The target is a YbaB/EbfC family DNA-binding protein from Actinoplanes. Its binding site spans one face of a long helix, a neighbouring strand and the loops at either end of that strand.

Target sequence: MPREIDEAWIDEAIERHRRLDALRAEFEQAVKAHVVTVHSPDDSVEVLVTAAGDITDVHIRGSLQQRNAADLAREVQAVVTNATQAARWAREKLHGEIFGAFRSLGEL

The starting design is an 82-residue minibinder: GGIVYLLILVPLIFPDGRPTTIIVLIEYDVEEDTFKVYEAQVDSDDEDVVMEEAKKLVAKYVGDDVTIEESVAPNVYYIHPN

Co-folded model of the target and the binder:
């Protein structure tokens, strides 16, 4: 049941809103700063991606002379796809870490 | 001797249904056996929109006068400077 709305109730609501905004800002910074590295099985392709989903680097090692270009392209496509999934998982983990603490503090 | 350019498109669907395509341009130096890789991202699955963004990346690192050849692999192209 809601309590009578007074200045204390309003101040408490404002403070909860400010704390939630601070957590959102912390989360936004965390996902931009958290880098995940994904490799192909033979380590010839490496993709770096943030938890926000931004691909920051793609490295290719080895020789195209020893494999056809279609195989390399398919491997790049697979690693980029896998990197995006890893970024999603990292984002979900960061979300739970940051907002899980908020829920623990806010119970009555 | 020479340079081989590969353009690779990686279409992705986020859980919220938002389409995104990662565009990867590979520059392979046959003589040095080395790679340079450039990337771009566009929030679209529209082939024309994606290709227009890919052409900007190609223009930046390869040139404006190129032939784009489809490969047998889907979403993979050879880029030939003219």

All structures and binding outcomes here come from prediction, and none has been measured. Each variant is compared with the current lead, which at first is the starting design.

Binder Ile13, in the first strand, makes a backbone hydrogen bond to target Arg88. Is I13Y predicted to be a gain-of-affinity replacement?

Result: No, predicted affinity drops, and Ile13 stays. The variant cannot be placed reliably on the target. Tyrosine could make the same backbone bond, so that contact does not explain the loss.

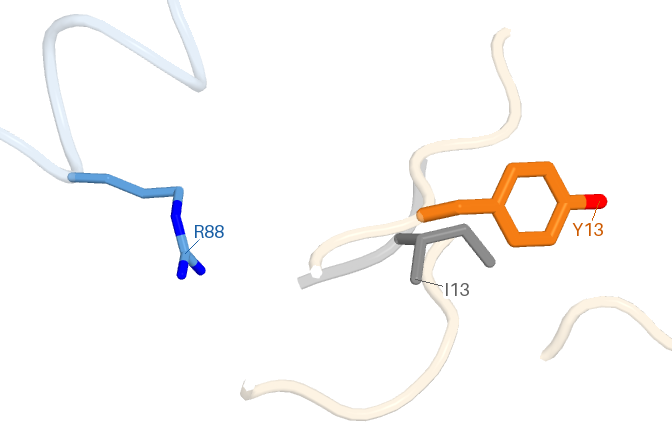
I13Y beside target Arg88, with the old side chain in gray, the new one in orange and the target in blue. Throughout, dashed lines are the polar contacts of just the one model drawn; the text follows the consensus of the predictions, so the two can differ.

Binder Val37, in the third strand, rests against target Val58 and Ile60. If we make V37I, do we lose predicted affinity?

Result: Yes, computed affinity falls, and Val37 is kept. No dependable binding mode emerges. The fit against the target strand may be too close for an extra methyl group.

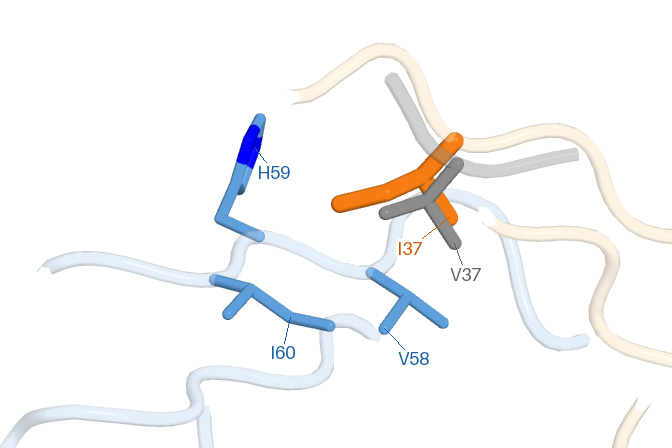
V37I with target Val58, His59 and Ile60.

Binder Phe14, in the first strand, only grazes target Thr84 and Arg88. Imagine a variant that differs from the current lead only by F14R. How would its predicted affinity compare?

Result: Predicted affinity is far higher, and this variant becomes the current lead. Arg14 forms a salt bridge with target Asp54 and a hydrogen bond to the backbone of Ala52. Next door, binder Pro15 gains contact with target Ala52, Gly53 and Ala87. The arginine probably anchors this end of the strand to the target loop, helping to seat the proline.

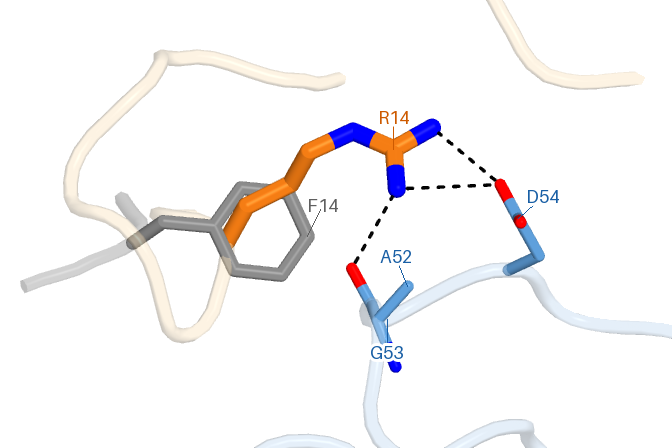
F14R with target Ala52, Gly53 and Asp54, the old binder overlaid on the new pose.

Binder Pro15 sits in a loop, nestled among target Ala52, Gly53, Ala87, Arg88 and Arg91. Is the binder improved by P15E?

Result: It appears not; predicted binding is far worse, so Pro15 remains. The complex has no trustworthy arrangement. Although the nearby arginines might welcome an acid, proline's compact ring and constrained backbone seem to matter more.

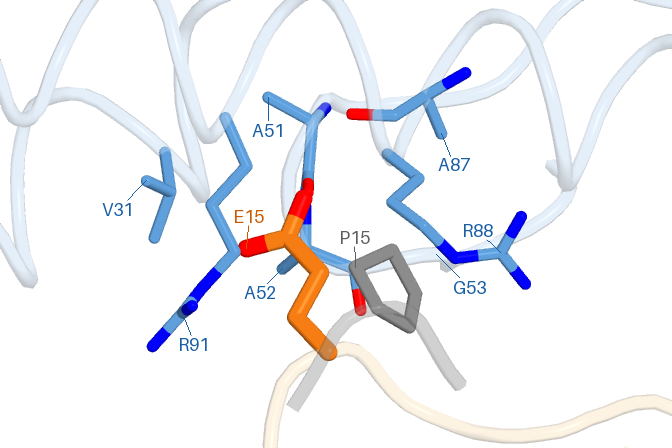
P15E overlaid on the earlier pose, with target residues including Ala52, Gly53, Ala87, Arg88 and Arg91.

Binder Arg14 engages target Asp54 and the backbone of Ala52. Does R14K improve complementarity at the interface?

Result: No, modelled binding worsens sharply, and Arg14 stays. Lys14 finds no lasting contact, and distant binder Asp33 loses contacts with target Leu64 and Gln65. Positive charge alone appears insufficient, perhaps because lysine lacks arginine's reach and spread of hydrogen-bond donors.

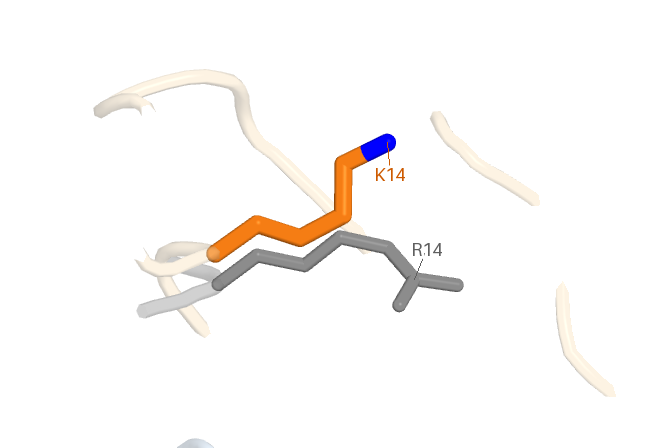
R14K, the old binder overlaid on the new pose, with no target residue near enough to draw.

Binder Pro15 lies between the target loop at Ala52 and the helix around Arg88. True or false: P15T would cost the binder some of its predicted binding.

Result: True, much predicted binding is lost, and proline is retained. The binder adopts a different pose, in which Thr15 merely brushes target Gln65. Since a small neutral residue also fares badly, charge was probably not glutamate's only problem.

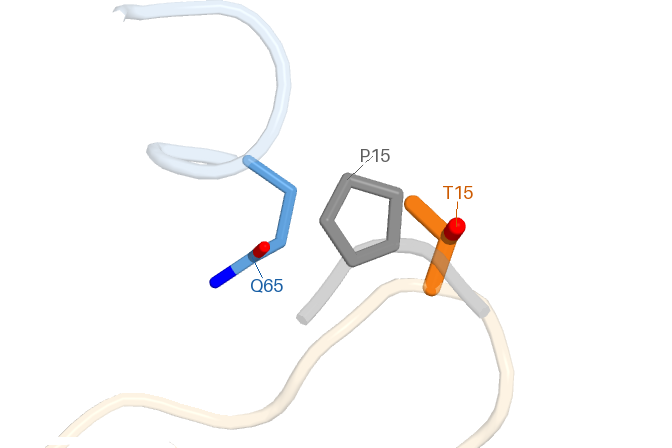
P15T with target Gln65, the old binder overlaid on the new pose.

Binder Leu12, in the first strand, touches target Thr81 in the current lead. Is L12Y expected to raise affinity?

Result: Yes, predicted affinity improves, and L12Y joins F14R in the current lead. Tyr12 lies against target Ile55, Val80 and Thr84 and hydrogen-bonds to the backbone of Gly53. Binder Val24 also shifts its contact from target Val76 to Val58. Tyrosine likely suits this spot because its ring covers a largely nonpolar patch while its hydroxyl can reach the loop.

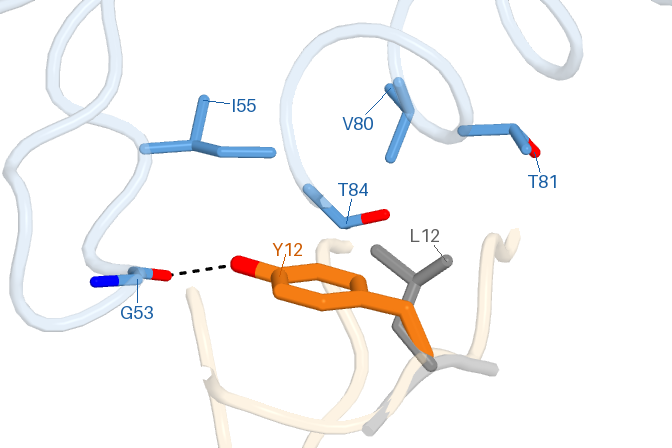
L12Y with target Gly53, Ile55, Val80, Thr81 and Thr84.

Binder Asp16, a loop residue, makes only glancing contact with target Arg91. If we make D16Y, do we lose predicted affinity?

Result: Yes, computed affinity falls steeply, and Asp16 stays. Tyr16 does lean on target Arg91, but binder Gln41 loses its bond to the target Gly53 backbone. Binder Ile26 also leaves target Leu72, and binder Val24 switches back from target Val58 to Val76. Accommodating the ring may disturb the wider interface.

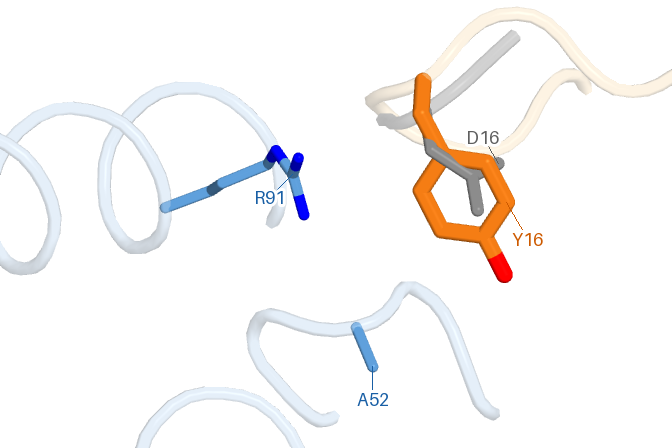
D16Y with target Ala52 and Arg91.

Binder Ile22, in the second strand, contacts target Ile55 and Val80. How would predicted affinity compare if I22M were the only change?

Result: Predicted affinity is comparable, and the current lead stands. Met22 keeps target Ile55 but not Val80, while binder Glu39 gains packing against target Val58. A flexible nonpolar side chain seems an adequate substitute.

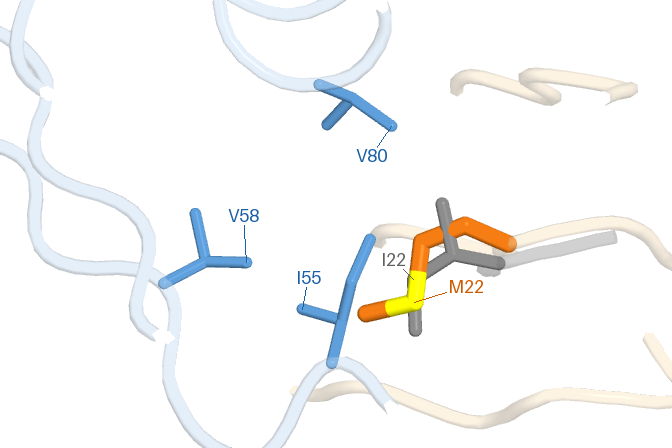
I22M with target Ile55, Val58 and Val80.

Binder Val24, also in the second strand, sits against target Val58. Is the binder improved by V24L?

Result: It appears not; predicted binding hardly changes, so Val24 is kept. Leu24 touches the same residue. Binder Val30 gains a backbone hydrogen bond to target Gln65, while binder Ile26 loses target Leu72, and these changes may offset each other.

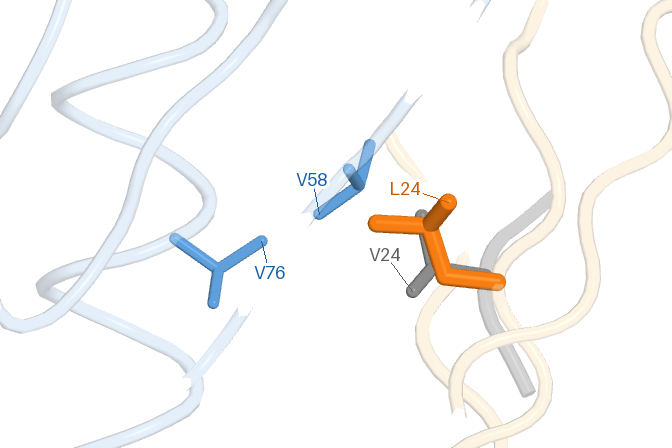
V24L with target Val58 and Val76.

Binder Arg14 pairs with target Asp54 and bonds to the Ala52 backbone. Does R14Q make the interface more complementary?

Result: No, computed binding is much weaker, and Arg14 remains. Gln14 only skims target Ala52, Gly53, Asp54 and Arg88. Hydrogen bonds appear elsewhere, but binder Tyr12 loses target Ile55 and Val80, and binder Val24 loses target Val58. Taken with R14K, this suggests that the position needs both arginine's charge and its geometry.

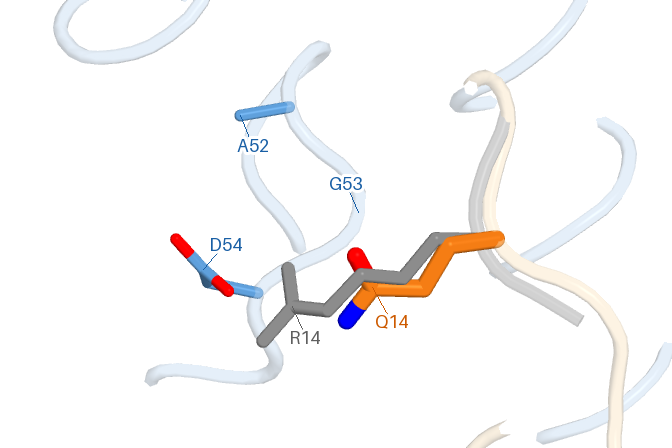
R14Q with target Ala52, Gly53 and Asp54.

Binder Pro74, in a loop, scarcely reaches target Gln77. True or false: P74H would weaken modelled binding.

Result: False; modelled binding holds about level, and the current lead is unchanged. His74 makes a backbone hydrogen bond to target Gln77, with no evident benefit. This proline is probably too peripheral for its ring to matter much.

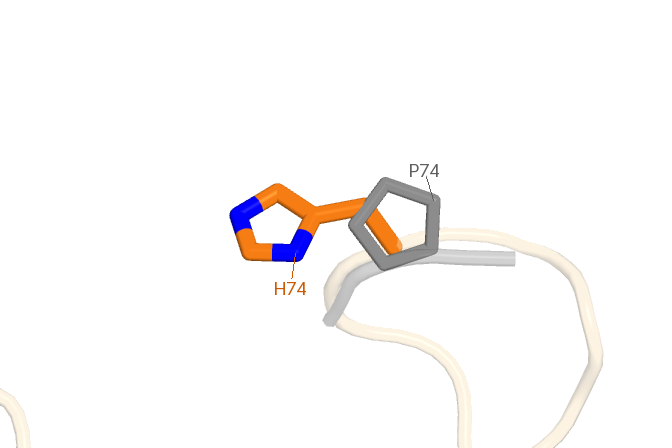
P74H, with no target residue close enough to show.

Binder Pro15 fits against target Ala52, Gly53, Ala87, Arg88 and Arg91. Is P15I predicted to be a gain-of-affinity replacement?

Result: No, it greatly reduces predicted affinity, and Pro15 stays. The variant settles into no convincing position. Acidic, polar and nonpolar replacements have all fared badly, which points to proline's shape and backbone restraint as the likely requirement.

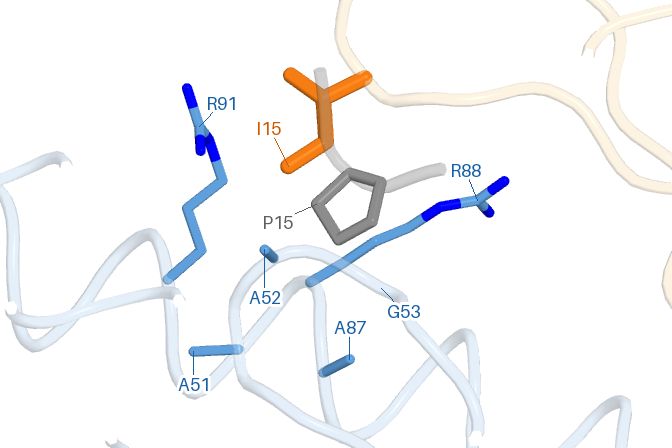
P15I overlaid on the earlier pose, with target Ala51, Ala52, Gly53, Ala87, Arg88 and Arg91.

Binder Val76, in the fifth strand, touches Ala73 on the target helix. If we make V76N, do we lose predicted affinity?

Result: No, predicted affinity is about the same, and the replacement is not carried forward. Asn76 trades that contact for a hydrogen bond to target Gln77, apparently an even exchange.

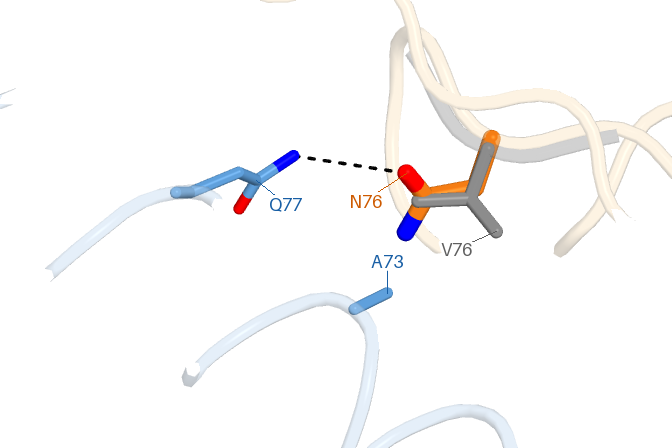
Binder replacement V76N with target Ala73 and Gln77.

Binder Asp16 lies just within reach of target Arg91. Imagine the current lead with only D16S added. How would its computed affinity compare?

Result: Computed affinity is roughly unchanged, so Asp16 is kept. Ser16 touches target Arg91 just as lightly, and binder Pro15 loses contact with target Gly53. The charge seems dispensable, making bulk the likelier cause of the D16Y result.

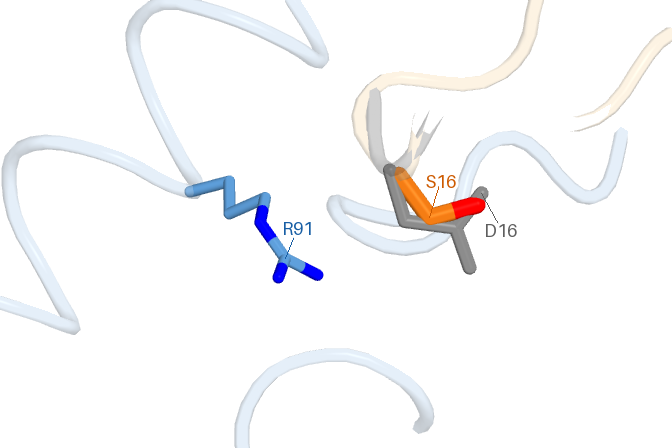
D16S with target Arg91.

Binder Glu39, in the third strand, hydrogen-bonds to the backbone of target Val58 and lies against the similarly charged target Asp57. Is the binder improved by E39D?

Result: It appears not; predicted binding is much the same, and Glu39 stays. The shorter Asp39 gives up the bond and the packing while remaining near the target acid. Those contacts probably contribute little.

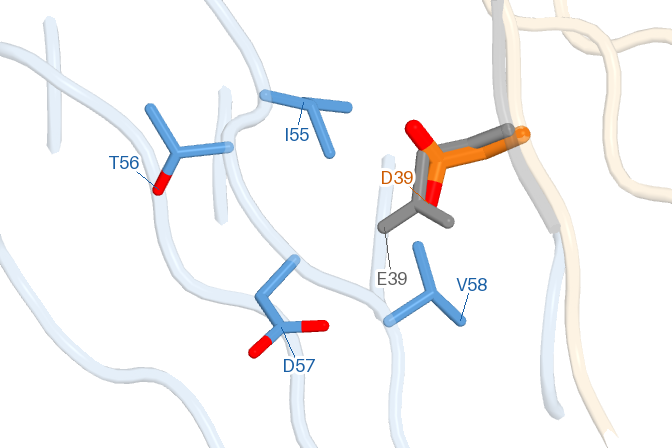
E39D with target Ile55, Thr56, Asp57 and Val58.

Binder Gln41, further along the third strand, hydrogen-bonds to the target backbone at Gly53 and Ile55. Does Q41E improve complementarity at the interface?

Result: No, predicted binding deteriorates greatly, and Gln41 is retained. Glu41 contacts target Asp54 and Ile55 and keeps the Ile55 bond, but loses the one to Gly53. Glutamate's side chain lacks the amide donor, and its charge probably repels Asp54, the salt-bridge partner of binder Arg14.

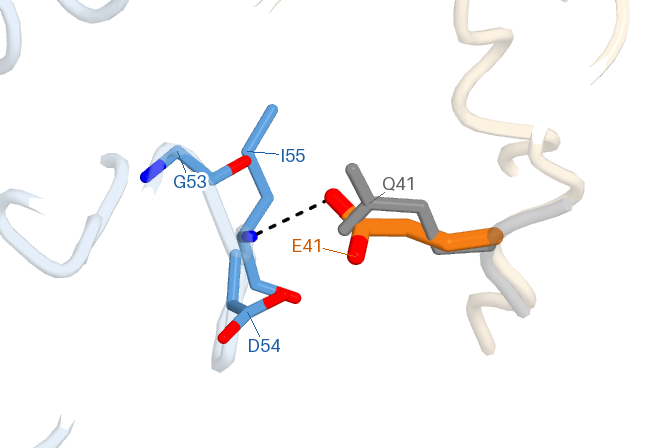
Q41E with target Gly53, Asp54 and Ile55.

Binder Phe35, in the third strand, presses against target Ile60, Arg61, Leu64 and Leu72. True or false: F35N would cost the binder some of its predicted binding.

Result: False; predicted binding improves, and F35N enters the current lead. Asn35 still touches target Ile60 and Leu64 and adds a hydrogen bond to the Ile60 backbone. Binder Tyr28 gains a bond to the target Gln65 backbone, while binder Glu39 packs against target Val58 and sheds its close charge opposition with Asp57. Pairing with available backbone groups may be worth more here than the ring's broader coverage.

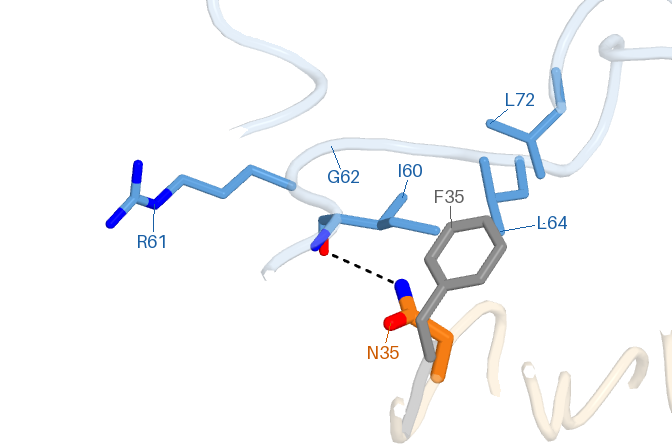
F35N with target Ile60, Arg61, Gly62, Leu64 and Leu72.

Binder Asn75, in a loop, makes faint contact with target Gln77. Is N75R expected to raise affinity?

Result: No, predicted affinity is essentially unchanged, and Asn75 stays. Arg75 has no consistent partner on the target, so the side chain presumably faces solvent.

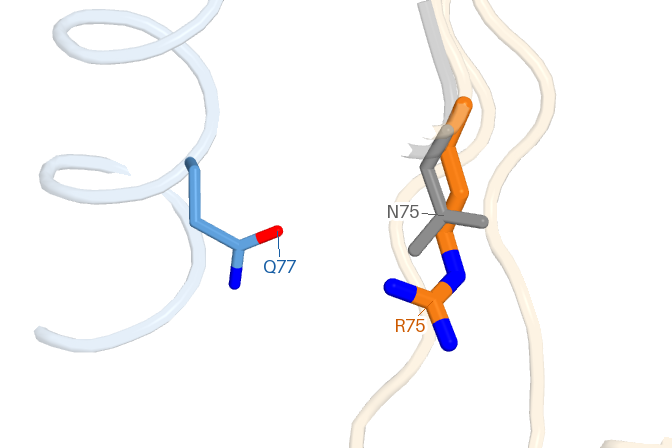
N75R with target Gln77.

The best design overall carries L12Y+F14R+F35N. It is predicted to bind far better than the start, and its interface is modelled with confidence.

Final sequence: GGIVYLLILVPYIRPDGRPTTIIVLIEYDVEEDTNKVYEAQVDSDDEDVVMEEAKKLVAKYVGDDVTIEESVAPNVYYIHPN

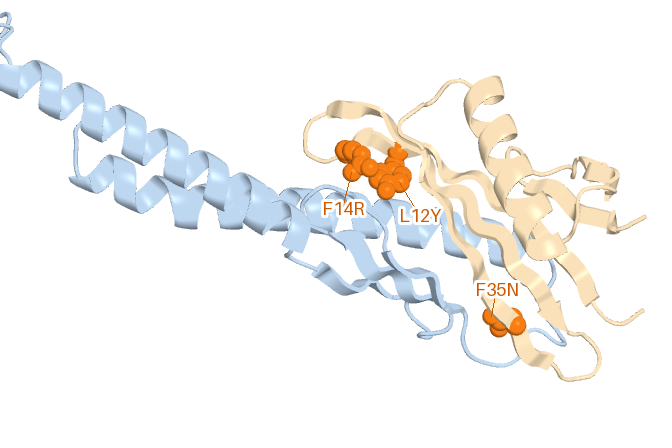
The whole final complex, with the target pale blue, the binder pale orange and the side chains that differ from the start as orange spheres.

Against this target, the predictions favor a binder that grips the loop from Ala52 to Ile55. Binder position 14 calls for arginine to pair with target Asp54, and position 15 for proline to fit between loop and helix. Tyrosine at binder position 12 combines nonpolar packing with a bond to the target backbone. Neutral amides at binder positions 41 and 35 also bond to that backbone, in the loop and at Ile60 respectively.

Around these anchors, the favored design is largely nonpolar. Binder Leu6, Ile8 and Val10 line the target helix, though none is varied here, while binder Ile22, Val24, Ile26 and Val37 cover target Ile55, Val58 and Ile60. The replacements tried at binder positions 22, 24, 39, 74, 75 and 76 make little predicted difference.

The predictions argue against replacing binder Arg14 or Pro15, placing an acid at position 41, putting tyrosine at 13 or 16, or enlarging Val37 even to isoleucine.